Tuning a nanobody against ribosomal protein eS24

The surface this nanobody covered on eS24, a small ribosomal subunit protein from the Stenosarchaea group of archaea, ran from a set of strands across a helix end to neighbouring loops, mixing charged side chains with hydrophobic patches. All structures and binding outcomes here were computed, and none came from an assay.

The target sequence: MELEIINEKENPLLGRTEMTFKVIHPNGTPSLSDVRSKLAAIRDLANDSFIIEHVRGEYGRSSSVGDARIYASHDRMMGVESLYVLKRNGFVEEKGEDEDGE

The starting nanobody: EVQLVESGGGLVEAGGSLRLSCVASGLEISFAALAWFRQVPGQEREFVSHISRSGGNTYYADSVKGRFTISRDNAKNAMYLQMNELKPDDTAVYYCAAVLLSSSSYRLPETYPFWGQGTQVTVSS

Backbone model:
Amino acid sequence: MELEIINEKENPLLGRTEMTFKVIHPNGTPSLSDVRSKLAAIRDLANDSFIIEHVRGEYGRSSSVGDARIYASHDRMMGVESLYVLKRNGFVEEKGEDEDGE
Amino acid sequence: EVQLVESGGGLVEAGGSLRLSCVASGLEISFAALAWFRQVPGQEREFVSHISRSGGNTYYADSVKGRFTISRDNAKNAMYLQMNELKPDDTAVYYCAAVLLSSSSYRLPETYPFWGQGTQVTVSS
Repeated sequence: MELEIINEKENPLLGRTEMTFKVIHPNGTPSLSDVRSKLAAIRDLANDSFIIEHVRGEYGRSSSVGDARIYASHDRMMGVESLYVLKRNGFVEEKGEDEDGE
Repeated sequence: EVQLVESGGGLVEAGGSLRLSCVASGLEISFAALAWFRQVPGQEREFVSHISRSGGNTYYADSVKGRFTISRDNAKNAMYLQMNELKPDDTAVYYCAAVLLSSSSYRLPETYPFWGQGTQVTVSS
């Protein structure tokens, strides 16, 4: 898969950078984990500095659009982001959402 | 709040050395790419050096190559600029800068949202 950065917006007061990106995936929609790994590699990001909110497919195309937020500190990220987003990004253990329990 | 604080500037004779420090708070420098810029009054800020987040890539302005070395110490949350063989033309206010998202435009001041207040370096002839 390939990633293209569409837009970047600095938010220094919140200590974060907000980004929109496009994923080109001719072999099907990639996992969030795969997208995280690719984004971190091409933009030289620490794994604990950012979240990806959603990656949503574009109708009729082998491409998707996603949003990421990159923080100046991990504690700020953990304090600002919703539990749902943190769980999806692997920063909080999933529990009670499948038959495996806690 | 992100703050960057430079120190280590001063007066030095030509041919001498100085080591500048930049200490961050509210920013984990292990999350950031970092740079030094300098400015002479009445002129635009000039790129001096850049170090990638991971530390694997360093870049220098041609005027300082071979004389200046940028480094980082993530444990101290600090960046450094070792300046050797100083020349009167190196006289300027030196600023540290940081950005969370690496860019090929690392030589442009506009790339960096976070800045220190600067430290004066004066090189006498």

Residues are numbered sequentially along each chain, without an antibody numbering scheme. Each candidate added mutations to the best design so far, the reference, and was compared with it.

Introduced into the binder's CDR3, L101H gave a predicted affinity that was greatly improved. Leucine had rested against the target's E8, T17, M19, R43 and I70. Histidine kept the T17 and M19 contacts and hydrogen-bonded to E8 and R43, while the binder's S102 paired backbone to backbone with R43. A polar ring probably suited this charge-lined site better than a hydrocarbon. This candidate became the reference.

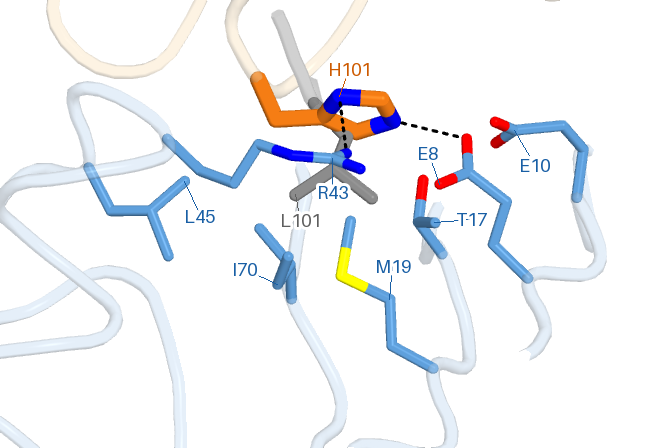
L101H near the target's E8, T17, M19 and R43, with the old side chain gray, the new one orange and target residues blue. Only one of the repeated predictions is pictured each time, with dashes for its possible hydrogen bonds; the description keeps to bonds found in a majority of the models.

F31T, in CDR1, rendered the binder far less potent at binding in the prediction. Phenylalanine had nestled among the target's A46, D48, S49, A72, S73 and H74. The threonine version could not be placed reliably, perhaps because so short a side chain could not span that patch.

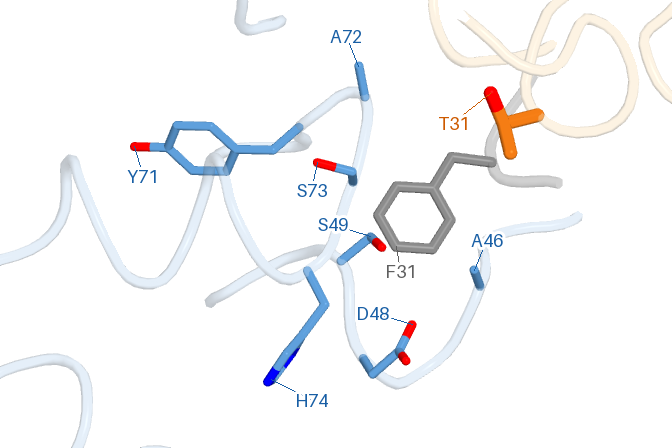
F31T with the target's A46, D48, S49 and A72 to H74.

The computed outcome of S54M+S102I was a large loss of binding. The binder's S54, in CDR2, had only grazed the target's D44, whereas S102 had hydrogen-bonded to the backbone of R43 in a helix. Isoleucine lacks serine's hydroxyl and might have crowded that pairing, but no dependable complex emerged, and neither mutation was tried alone.

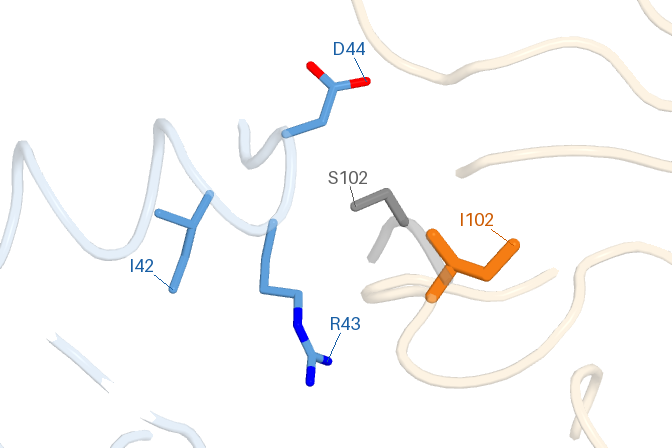
S102I, overlaid on the reference pose, beside the target's I42, R43 and D44.

With H101W engineered into the binder, the target was predicted to find it a much looser partner. Tryptophan touched the target's E8, T17 and R43 but gave up histidine's hydrogen bonds and its contact with M19. The binder's L100 also slipped off R16, and F114 off G15, suggesting that the larger ring displaced the loop.

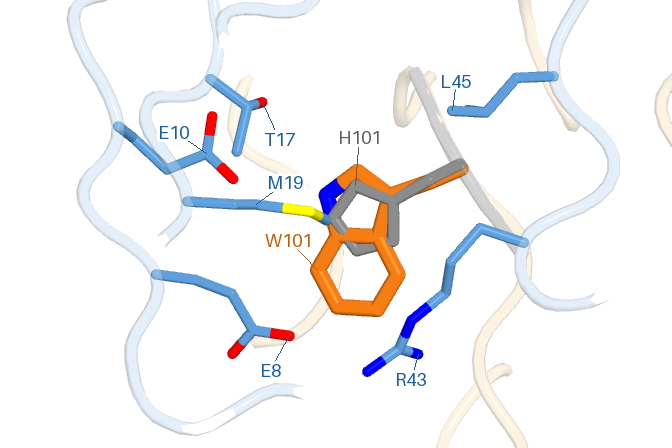
H101W among the target's E8, T17, M19 and R43.

Once the binder acquired R53H+S102G, the modelled complex was far less stable. In CDR2, R53 had formed a salt bridge with the target's D44, hydrogen-bonded to its backbone and lain along L45 and A46. Histidine is shorter and mostly neutral, and glycine could have loosened the binder's grip on R43. With the binding geometry unresolved, either explanation remained possible.

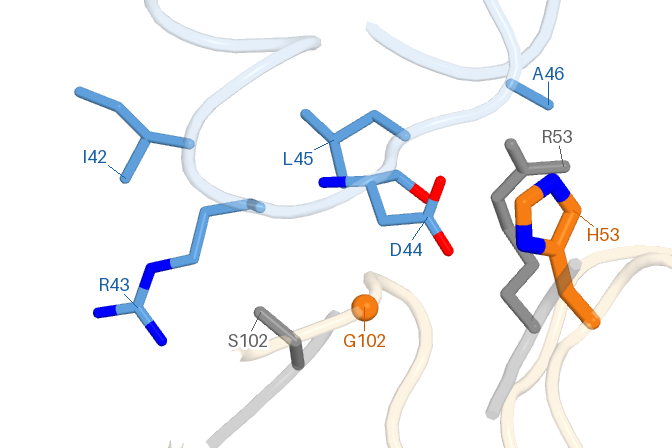
R53H+S102G by the target's I42 to A46.

Placed in CDR3, S103T left the predicted affinity severely compromised. The serine had no lasting contact with the target, and the threonine version settled into no trustworthy arrangement. The contacts did not explain this result.

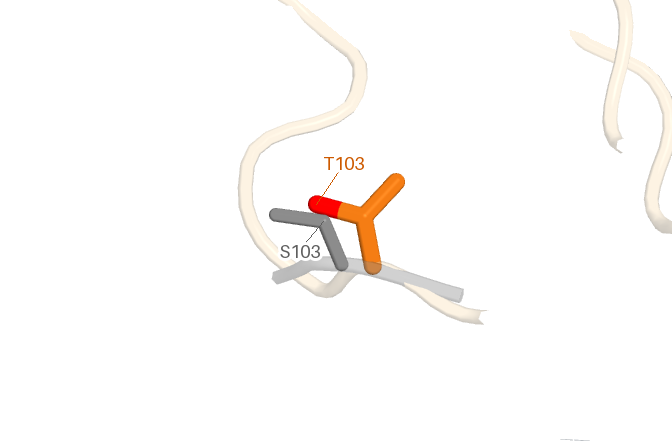
S103T, overlaid on the reference pose, with no target residue near enough to draw.

H101L+P113V made the binder less potent than the reference in the model. Restoring leucine exchanged the hydrogen bonds to the target's E8 and R43 for simple packing, and the backbone pairing between the binder's S102 and R43 went too. Valine, further along CDR3, touched the target's E10 as proline had. The decline fit a preference for histidine at 101, though valine may have contributed.

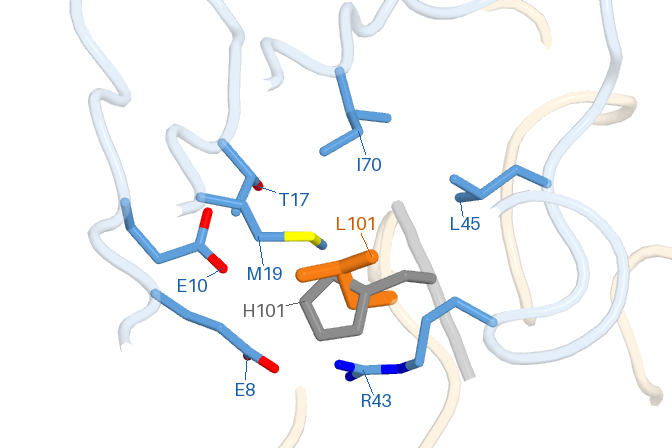
H101L among the target's E8, T17, M19, R43 and I70.

For R53W+H101R, the predicted result was a steep drop in binding, with no credible placement on the target. Tryptophan could not reproduce the binder's salt bridge to D44. Arginine at 101 might have reached the target's E8, but would also have brought a positive charge close to R43. Their separate effects were unknown.

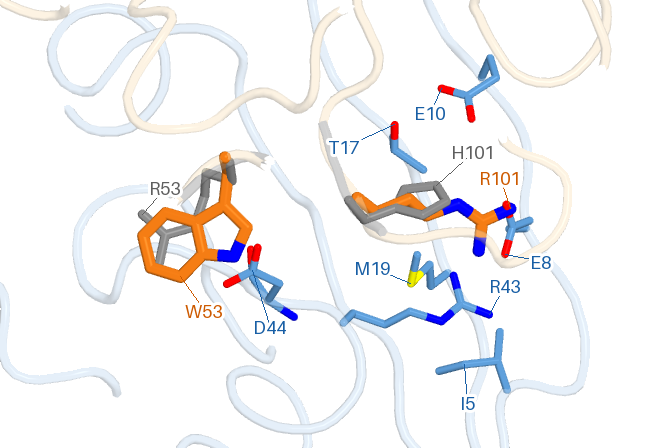
R53W+H101R, overlaid on the reference pose, near the target's E8, E10, R43 and D44.

Carrying H101S, the binder was expected to be a far weaker partner, and its position on the target was uncertain. Serine can hydrogen-bond, but was probably too short to reach the target's E8 and R43 while covering T17 and M19. Polarity alone appeared insufficient.

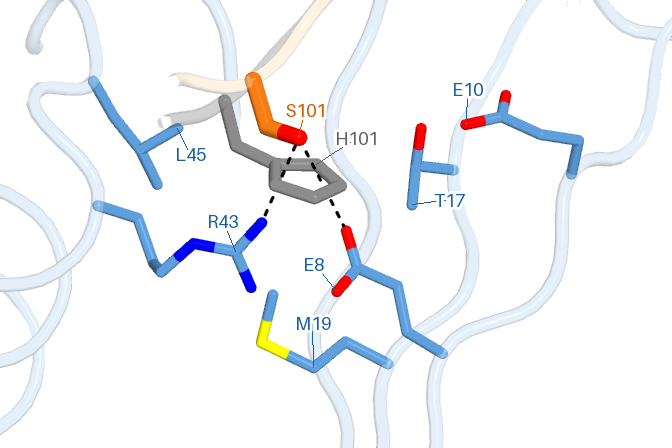
H101S with the target's E8, T17, M19 and R43.

With L27T in CDR1, the computed complex became much less stable. Leucine had leaned on the target's A72, whereas threonine found no persistent partner. That modest hydrophobic contact may have mattered, or leucine may have helped shape the loop.

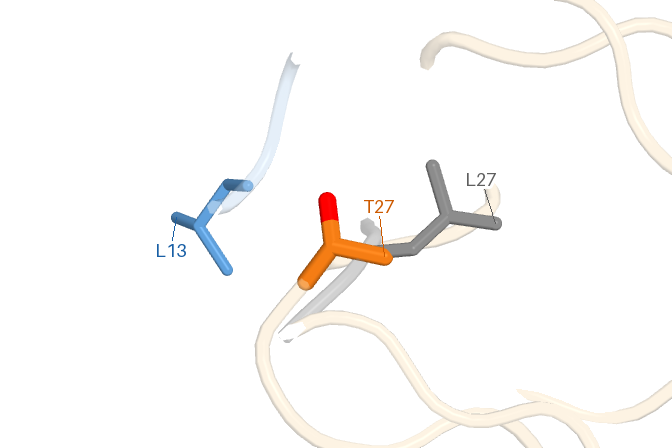
L27T, with the old binder overlaid on the new pose, near the target's L13.

Added to CDR3, T111S+P113L improved the predicted affinity. Neither threonine nor serine at 111 engaged the target steadily. Leucine at 113 kept proline's contact with the target's E10 and extended to P12, while the binder's F114 moved from P12 to A72 and H101 gained a hydrogen bond to E10. Leucine's reach was a plausible cause, although the two mutations were not separated. Both passed into the new reference.

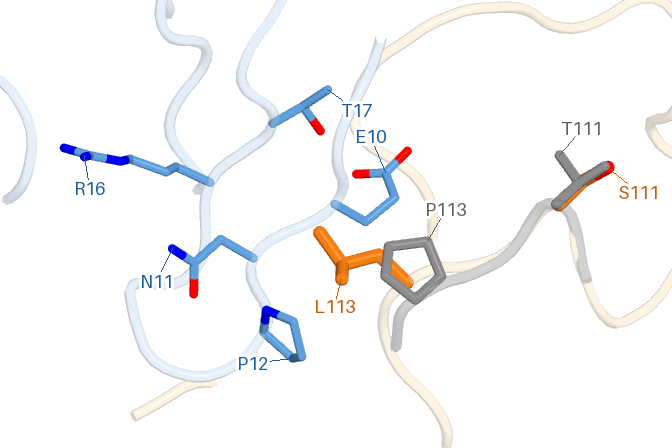
T111S+P113L near the target's E10, P12 and R16.

E28Q+F31L left the binder far less potent by prediction. In CDR1, E28 had paired its backbone with the target's A72, rested on S73 and hydrogen-bonded to the backbone of H74. Glutamine merely brushed A72 and S73, and leucine at 31 retained only S73 from phenylalanine's patch. Losing the charge, the ring or both could have loosened this loop.

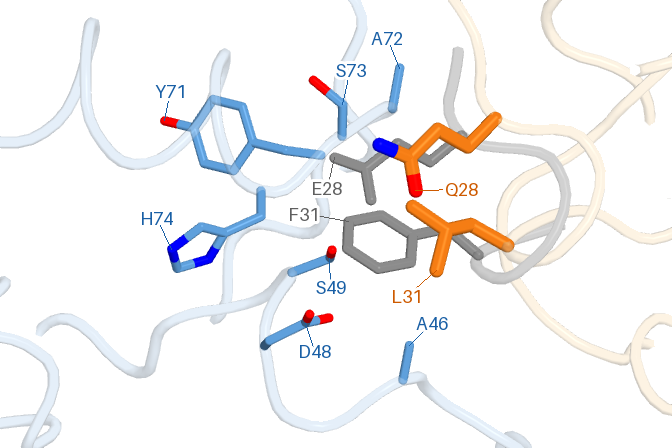
E28Q+F31L with the target's A46, D48, S49 and A72 to H74.

The modelled effect of F31H was a large loss of binding. Histidine still touched the target's A46 and S49 and added hydrogen bonds to D48 and S49, but lost the packing against A72, S73 and H74. The binder's E28 also lost its bond to H74. Broad hydrophobic coverage apparently counted for more here than new polar contacts.

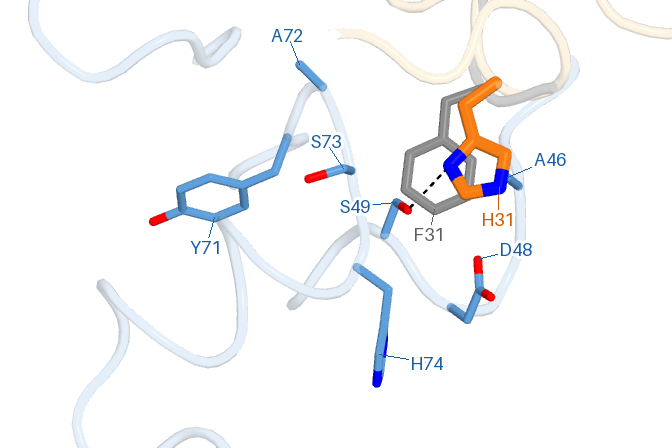
F31H among the target's A46, D48, S49 and A72 to H74.

Given H101L+L113V, the binder was predicted to hold the target much more loosely. Leucine at 101 lay against the target's E8, T17, M19 and R43 but could not keep histidine's hydrogen bond to E10, and valine no longer reached P12. The binder's S102 lost its bonds to R43 as well. Both mutations removed contacts, so neither could be singled out.

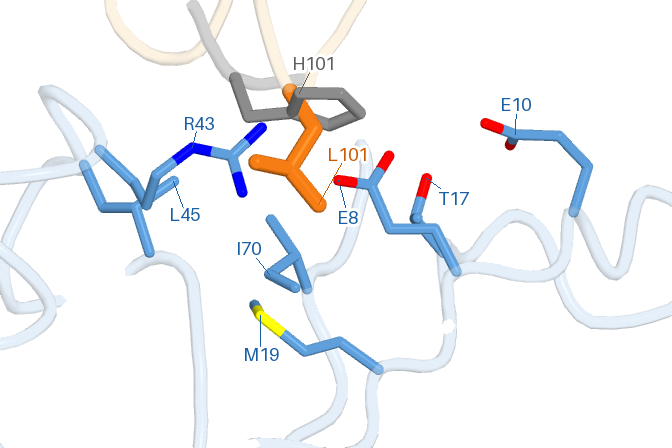
H101L with the target's E8, E10, T17, M19 and R43.

When the binder took on G26Y+L113G, the predicted stability of the complex fell sharply. Tyrosine in CDR1 only skimmed the target's A72, adding little over glycine. Glycine at 113 lost P12 and scarcely met E10, while the binder's H101 lost its bond to E10 and F114 left A72. This suggested that leucine supported nearby contacts, though tyrosine could also have done harm.

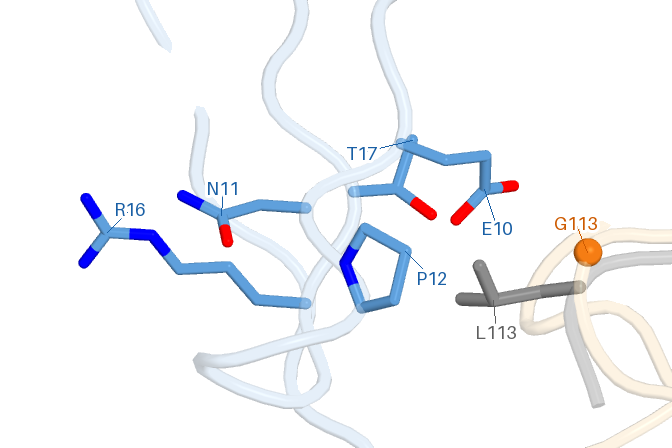
L113G beside the target's E10, P12 and R16.

Built into the binder, G56D+S103T raised the predicted affinity. Neither position, in CDR2 and CDR3 respectively, contacted the target consistently before or after, so the interface offered no explanation. S103T alone had fared very poorly on an earlier reference, which suggested dependence on context but did not establish G56D as the cause. Both mutations were kept.

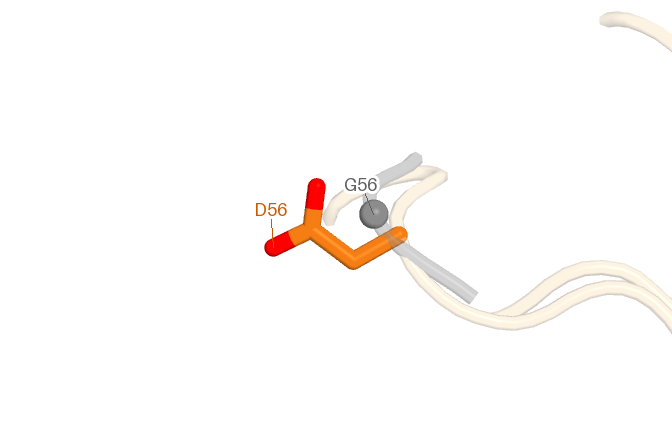
G56D, with no target residue close enough to draw.

That candidate was the best overall, carrying G56D+L101H+S103T+T111S+P113L. Its interface was modelled with confidence, and its predicted binding was far better than that of the starting nanobody.

The final sequence: EVQLVESGGGLVEAGGSLRLSCVASGLEISFAALAWFRQVPGQEREFVSHISRSGDNTYYADSVKGRFTISRDNAKNAMYLQMNELKPDDTAVYYCAAVLHSTSSYRLPESYLFWGQGTQVTVSS

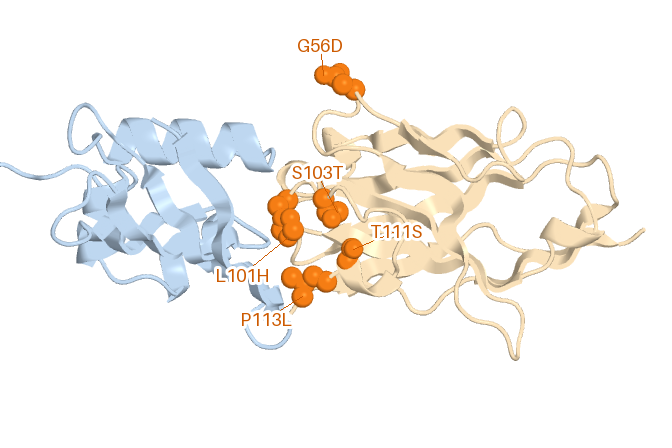
The final complex, with the target pale blue, the binder pale orange and side chains that differ from the start as orange spheres.

The predictions favored a CDR1 with leucine at 27 against the target's A72, glutamate at 28 bonding to the backbone around A72 and H74, and phenylalanine at 31 spanning the loops at A46 and A72. In CDR3, they favored histidine at 101, which covered T17 and M19 while hydrogen-bonding to nearby charged residues, and leucine at 113 reaching E10, P12 and R16. The binder's L100 and F114, never varied, supplied further hydrophobic packing. Arginine at 53 facing D44 and serine at 102 against the R43 backbone also looked worth keeping, although the evidence for 28, 53, 102 and 113 came only from paired mutations.

The changes the predictions disfavored were smaller or more polar residues at 27 and 31, a purely hydrophobic, bulky or tiny side chain at 101, and valine or glycine in place of leucine at 113. Extra hydrogen bonds did not make up for lost packing at 31, and even positions off the interface, such as 103, could shift the predicted binding.